# Nanobody variants against a Cyanophyceae nucleotidyltransferase

The target is a nucleotidyltransferase from Cyanophyceae: MIGIHKTPSLTADTILESLREMFPQIQKQYQISTLGILGSYVRGEATEASDIDLLIEFQPDIRFGLIAYCQLENYLSEKLGKQVDLVTKDGLKPDVGENILKEVVYL

The starting nanobody, numbered sequentially along the chain, is: QVQLQESGGGLVQPGGSLRLSCAASGSITSRTYVGWYRQAPGKQREPVAISKANGSPIYAEPVKGRFTISRDNAQNKVYLQMNSLKPEDTAVYYCWLMKYGDPDESWGQGTQVTVSS

Backbone model:
Amino acid sequence: MIGIHKTPSLTADTILESLREMFPQIQKQYQISTLGILGSYVRGEATEASDIDLLIEFQPDIRFGLIAYCQLENYLSEKLGKQVDLVTKDGLKPDVGENILKEVVYL
Amino acid sequence: QVQLQESGGGLVQPGGSLRLSCAASGSITSRTYVGWYRQAPGKQREPVAISKANGSPIYAEPVKGRFTISRDNAQNKVYLQMNSLKPEDTAVYYCWLMKYGDPDESWGQGTQVTVSS
Repeated sequence: MIGIHKTPSLTADTILESLREMFPQIQKQYQISTLGILGSYVRGEATEASDIDLLIEFQPDIRFGLIAYCQLENYLSEKLGKQVDLVTKDGLKPDVGENILKEVVYL
Repeated sequence: QVQLQESGGGLVQPGGSLRLSCAASGSITSRTYVGWYRQAPGKQREPVAISKANGSPIYAEPVKGRFTISRDNAQNKVYLQMNSLKPEDTAVYYCWLMKYGDPDESWGQGTQVTVSS
């Protein structure tokens, strides 16, 4: 097999692999309970215009500042090379959120 | 480094309105995080409103329905419309910005808002 020199396309699997490498550090820094991928990448519908949708939950009783939330989203966008949309369960619409939660792939 | 300058603060009676403006020295794009924080005397600085790179703006609970953050990226301006002002809104209001791909945040010098009879 001739070696392939081009960068692999982003898929749910490559995104998860990258997130798993970062997770011990960001989990401790931001007190993350769970992190998962959802949306177009999980459904196999992603395009070059697609954002990376991540579902996040934080440890209970944490007072998470809005700046820290934005810093984490910005950091993940930089590291993954695409815009990240960091979402909490409270940020999901009720009638759509139940179906979306079934598709989440957790770290 | 982006420089931020607030304006529009002042003295207003309860129930009144003010519009704060923030001029940024650098470009604001749709990916730029912008926001407003406030600090009352003897209190810690607290968030008021943030306009994220994507999604709807986030508001602190005490100001929901009364304050509106907006921005004019072409003019490098950020605004905070404050309606139905209460004495509890008295504080120095700070503009905040974080550019995409840049972990460093920028803060303005602050503008005083005083709500009193």

Nothing here is measured in a lab: both the structures and the effect of each replacement are computed predictions.

## D to E at position 102

Replacing D with E at position 102, in the binder's CDR3 loop, leaves predicted binding essentially unchanged. Both residues hydrogen bond to target N74 through their backbone, which may explain why a longer side chain matters little. The starting design remains the baseline.

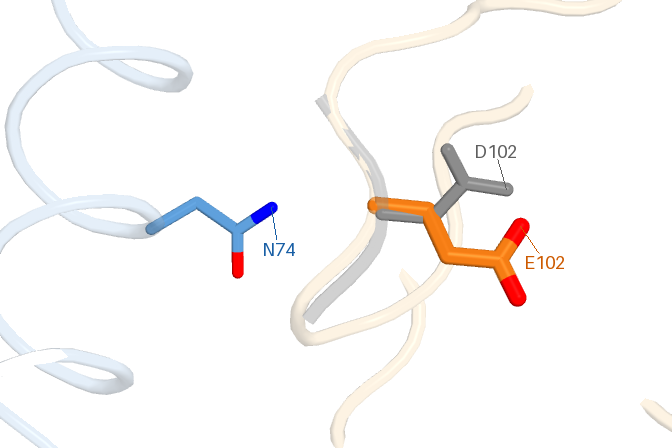
D to E at position 102 beside target N74, with the old side chain gray, the new one orange and the target blue. Each close-up shows one of several predicted models, with close polar atoms joined by dashes; the text goes by what most predictions agree on, which may be fewer bonds.

## M to L at position 98

M to L at position 98, in CDR3, is predicted to stabilize the complex and gives a new baseline. Like methionine, leucine rests against C70, Q71 and N74 on a target helix; its branched, less flexible side chain may fit there more economically. Binder Y100 gains contact with target E78, while binder P47, I50 and N54 each lose some packing.

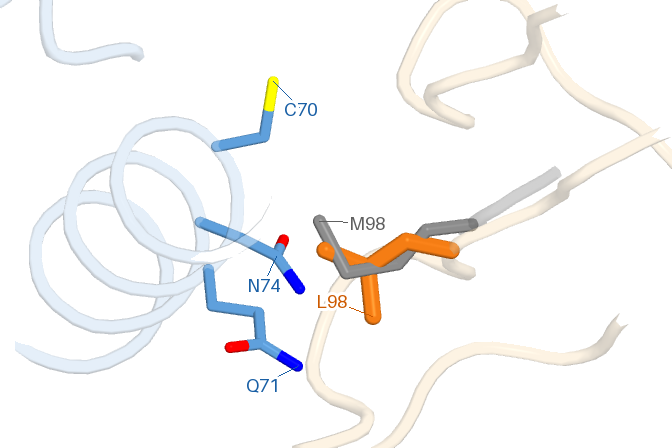
M to L at position 98, with target C70, Q71 and N74.

## D to E at position 102 and E to D at position 105

Combining D to E at position 102 with E to D at position 105 improves predicted binding, and both CDR3 replacements are carried forward. E102 keeps the backbone bond to target N74. The shorter D105 loses a hydrogen bond to target Q71 and only grazes I67 and Q71. Binder I50 and N54 regain their packing, while Y100 leaves target E78. The earlier neutral result at 102 points toward 105, but its own contacts do not explain the gain.

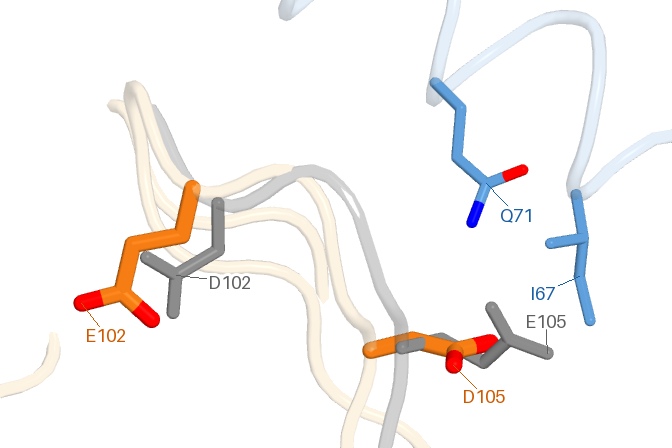
E to D at position 105 and D to E at position 102, with target I67 and Q71.

## Y to F at position 33

The variant with Y to F at position 33, in CDR1, ranks worse and is set aside. The ring still lies against target C70, E73 and N74, but without a hydroxyl it cannot hydrogen bond to E73. That loss is a likely cause, although contacts also rearrange elsewhere, with binder L98 and K99 letting go of target N74.

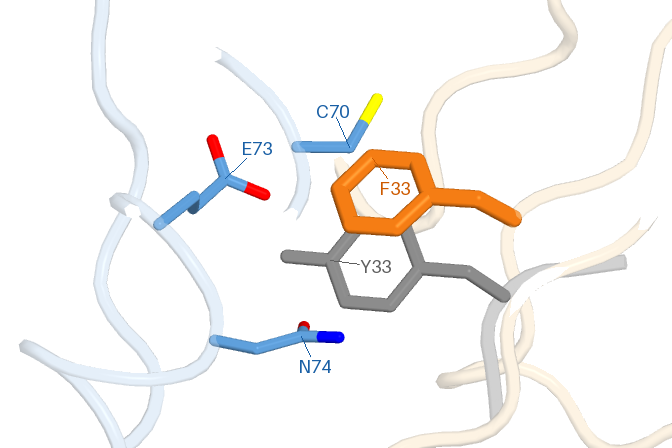
Y to F at position 33, with target C70, E73 and N74.

## L to F at position 98 and K to T at position 99

Together, L to F at position 98 and K to T at position 99 are predicted to be very damaging, so the baseline stands. F98 touches target I67, C70 and Q71 but no longer N74, and T99 loses the backbone bond to N74. The whole binder shifts, perhaps to accommodate the bulkier ring, though either replacement could be responsible.

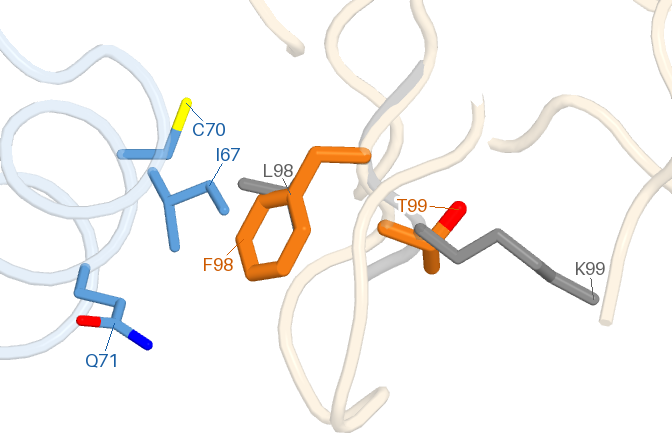
L to F at position 98 and K to T at position 99, with target I67, C70 and Q71 and the old binder superimposed on the new pose.

## Y to M at position 33 and L to H at position 98

With Y to M at position 33 and L to H at position 98, the nanobody is far less likely to bind, by the model. Neither is kept. The original residues both cover target C70 and N74, whereas the variant cannot be placed reliably. Removing tyrosine's ring and hydroxyl while making position 98 more polar plausibly disrupts this shared patch.

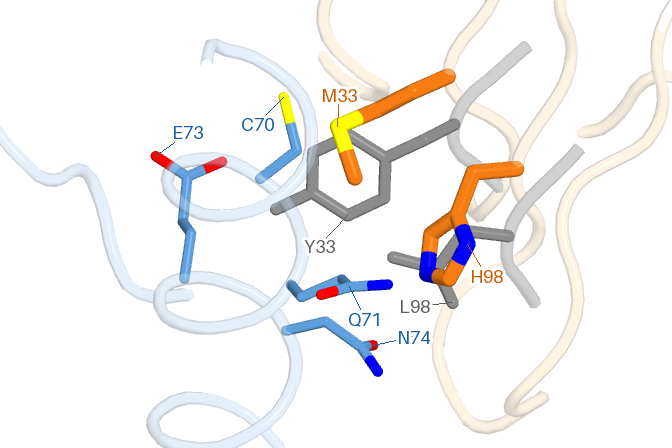
Y to M at position 33 and L to H at position 98, with target C70, Q71, E73 and N74.

## R to S at position 31 and I to K at position 50

Predicted binding falls sharply with R to S at position 31 and I to K at position 50, and the pair is dropped. In the baseline, R31 in CDR1 only brushes target Q83, while I50 in CDR2 sits against target L66 and C70. The variant has no dependable binding geometry. A charge on that nonpolar patch is a reasonable suspect, but is not tested alone.

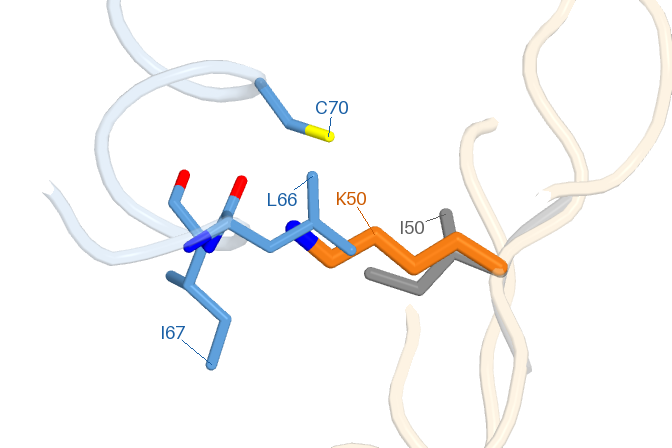
I to K at position 50, overlaid on the baseline pose, with target L66, I67 and C70.

## R to N at position 31 and W to V at position 96

R to N at position 31 with W to V at position 96 ranks far worse, leaving the baseline in place. W96, in CDR3, covers target I67 and C70, a much larger role than R31's glancing contact. The model finds no convincing placement for the variant. Valine may be too small to replace the ring, although the change at 31 could contribute.

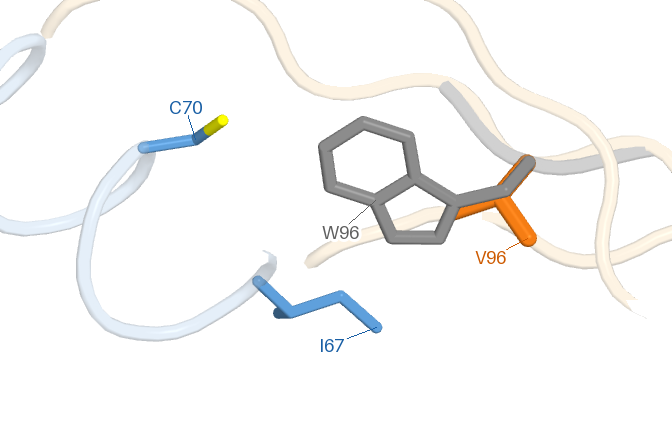
W to V at position 96, overlaid on the baseline pose, with target I67 and C70.

## N to Q at position 54 and I to L at position 58

Two CDR2 replacements, N to Q at position 54 and I to L at position 58, are predicted to destabilize the complex and are not kept. N54 hydrogen bonds to target D85 and the V84 backbone; the longer Q54 bonds to target D51 instead, while still touching D85. L58 retains target L66 and adds Y69. New contacts need not compensate for those they displace.

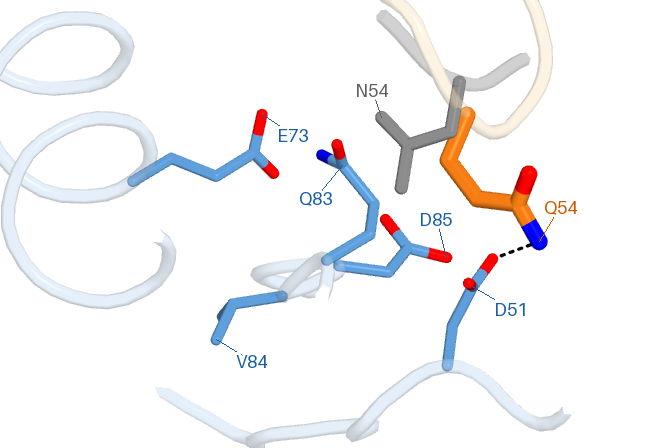
N to Q at position 54, with target D51, V84 and D85 among the residues shown.

## Y to I at position 100 and G to P at position 101

Y to I at position 100 plus G to P at position 101 greatly reduces predicted binding, so the baseline holds. Position 100 trades its packing and hydrogen bond at target S77 for contact with N74. P101 loses glycine's backbone bond to target N74 and merely skims E78. Proline is rigid and lacks a backbone NH, so it may distort CDR3, and binder L98 does lose target Q71 and N74. The two effects cannot be separated here.

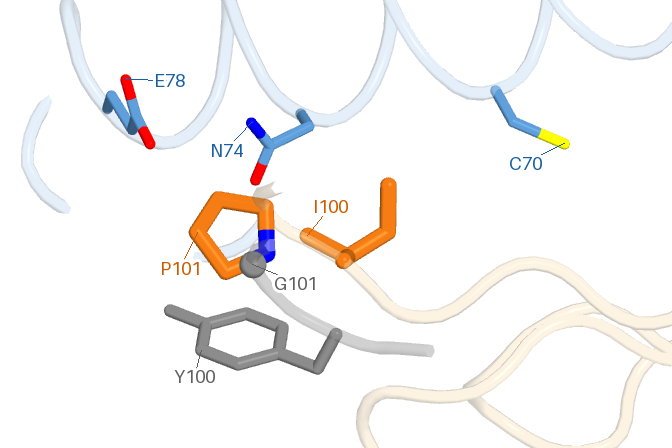
Y to I at position 100 and G to P at position 101, with target C70, N74 and E78 and the old binder superimposed on the new pose.

## I to F at position 50 and G to S at position 101

The model makes binding much less likely with I to F at position 50 and G to S at position 101, and both are discarded. F50 keeps target L66 but exchanges C70 for I67. S101 loses the backbone bond to target N74, and binder Y100 loses its bond to the target's S77 backbone. An oversized ring, a disturbed loop or both could account for the drop.

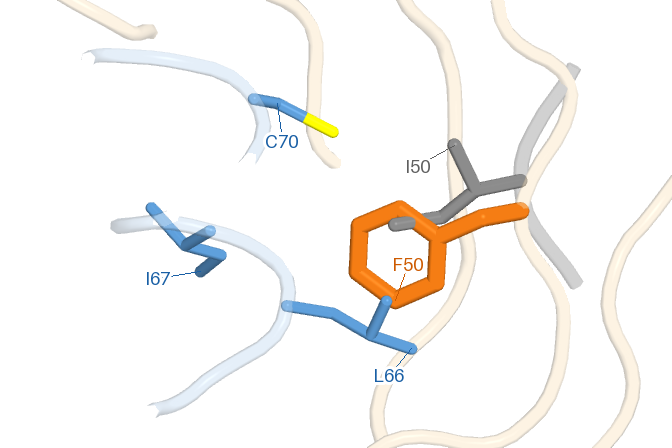
I to F at position 50, with target L66, I67 and C70.

## E to T at position 102 and P to Y at position 103

E to T at position 102 with P to Y at position 103 is predicted to be strongly damaging and is not adopted. T102 preserves the backbone bond to target N74. Where P103 hardly reaches target Q71, Y103 bonds to it through the backbone and leans on target Y75. These contacts do not explain the result; proline may help hold the loop's shape.

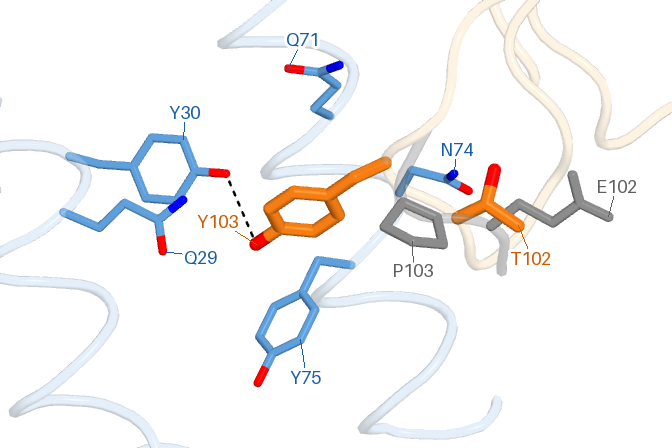
P to Y at position 103 and E to T at position 102, with target residues including Q71, N74 and Y75.

## L to R at position 98

On its own, L to R at position 98 ranks far worse, and leucine stays. Its packing against target C70, Q71 and N74 gives way to a complex the model cannot settle with confidence. Arginine is probably too long and too costly to strip of water for this closely packed site.

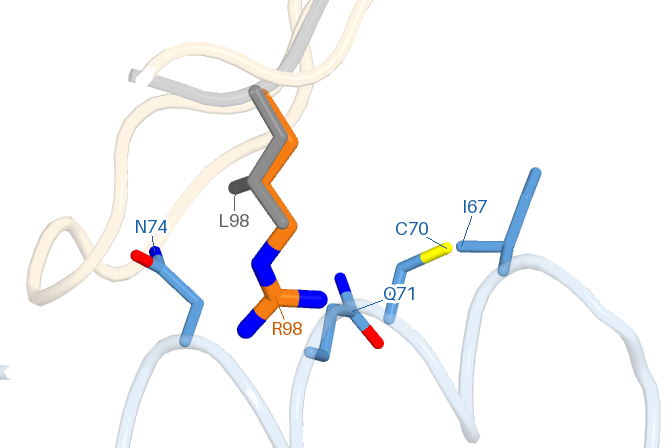
L to R at position 98, overlaid on the baseline pose, with target I67, C70, Q71 and N74.

## T to N at position 32 and G to L at position 101

T to N at position 32 with G to L at position 101 is predicted to be advantageous, and this variant becomes the baseline. Position 32, in CDR1, makes no consistent target contact before or after. L101 keeps the backbone bond to target N74 and adds packing against S77 and E78. Binder R31 and Y100 now hydrogen bond to target Q83, with Y100 giving up its bond to S77. Leucine's added surface is a plausible cause, but N32 could help indirectly.

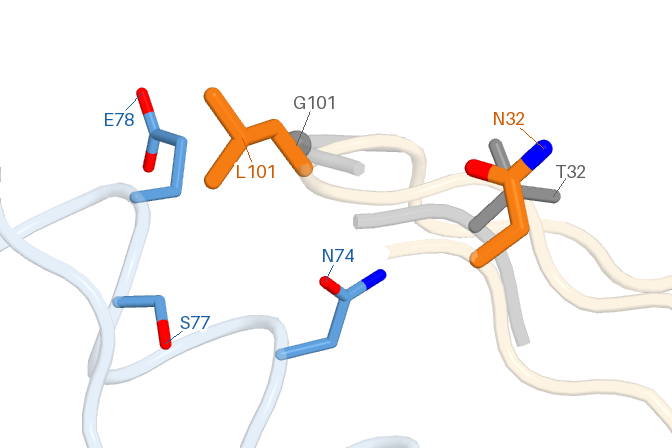
G to L at position 101 and T to N at position 32, with target N74, S77 and E78.

## L to N at position 101

L to N at position 101 is predicted to destabilize the complex severely, so leucine is retained. Asparagine touches target E78 but loses the S77 packing and the backbone bond to N74. The bonds from binder R31 and Y100 to target Q83 also disappear. Since the side chains are similar in size, leucine's nonpolar character probably helps seat the loop.

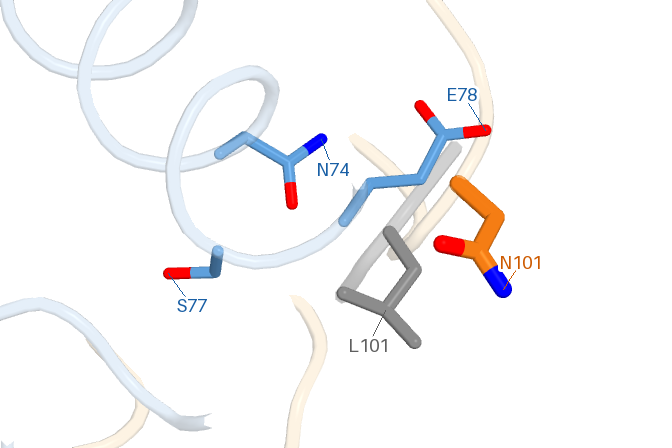
L to N at position 101, with target N74, S77 and E78.

## N to L at position 54 and D to E at position 105

Predicted binding is reduced by N to L at position 54 with D to E at position 105, and the baseline is unchanged. L54 contacts target D51, Q83 and D85 but cannot make asparagine's hydrogen bond to D51. Position 105 remains at the fringe of target I67 and Q71. A nonpolar group beside two acids may be unfavorable, though restoring E105 could also cost something.

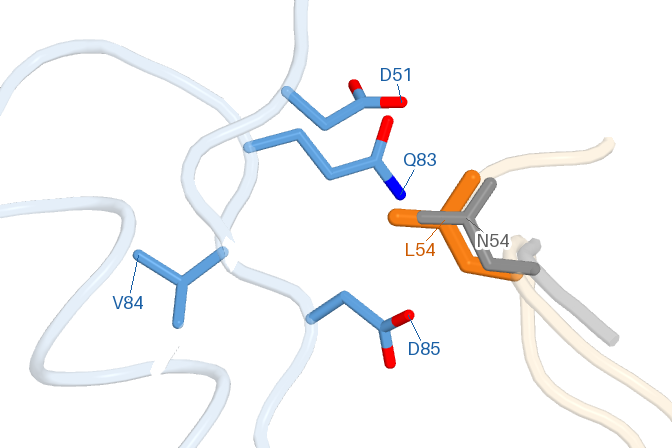
N to L at position 54, with target D51, Q83, V84 and D85.

## Y to V at position 33

The variant carrying Y to V at position 33 ranks far worse and is not kept. Valine scarcely reaches target C70 and loses E73 and N74, while binder I50, I58 and L98 also shed contacts. Compared with the milder loss for phenylalanine on an earlier baseline, this suggests that both ring and hydroxyl contribute.

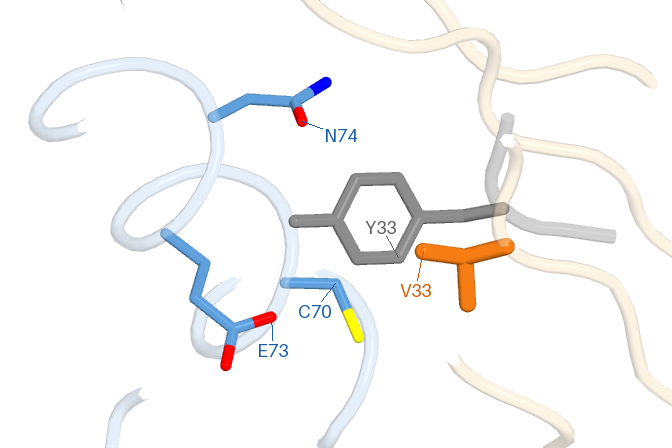
Y to V at position 33, with target C70, E73 and N74.

## The resulting design and what the target favors

The best design overall is: QVQLQESGGGLVQPGGSLRLSCAASGSITSRNYVGWYRQAPGKQREPVAISKANGSPIYAEPVKGRFTISRDNAQNKVYLQMNSLKPEDTAVYYCWLLKYLEPDDSWGQGTQVTVSS

It carries T to N at position 32, M to L at 98, G to L at 101, D to E at 102 and E to D at 105. It ranks far better than the start, with moderate confidence in its predicted interface.

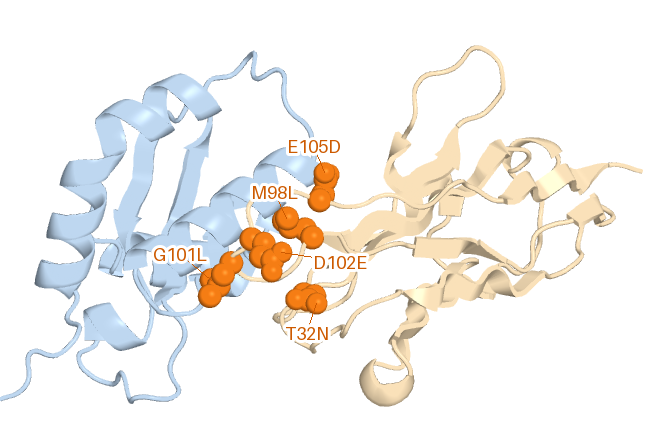
The whole complex, with the target pale blue, the binder pale orange and side chains that differ from the start as orange spheres.

The predictions favor nonpolar cover over target L66, I67 and C70, supplied by binder I50, I58, W96 and L98 and the framework residues Y37 and W107. Leucine is the best residue tried at 98. Position 33 favors tyrosine, whose ring lies on the helix while its hydroxyl bonds to target E73.

In CDR3, the model prefers a loop that offers backbone hydrogen bonds from positions 99, 101 and 102 to target N74, with Y100 against target S77 and Q83 and a nonpolar leucine at 101. The target's acidic residues are met by polar partners: binder K52 forms salt bridges with E73 and D85, and binder N54 bonds to D51.

Single replacements argue against arginine at 98, asparagine at 101 and removing the hydroxyl or ring at 33. Less directly, paired replacements caution against charge or extra bulk at 50, a small residue at 96, a longer or nonpolar one at 54, and adding proline at 101 or removing it at 103.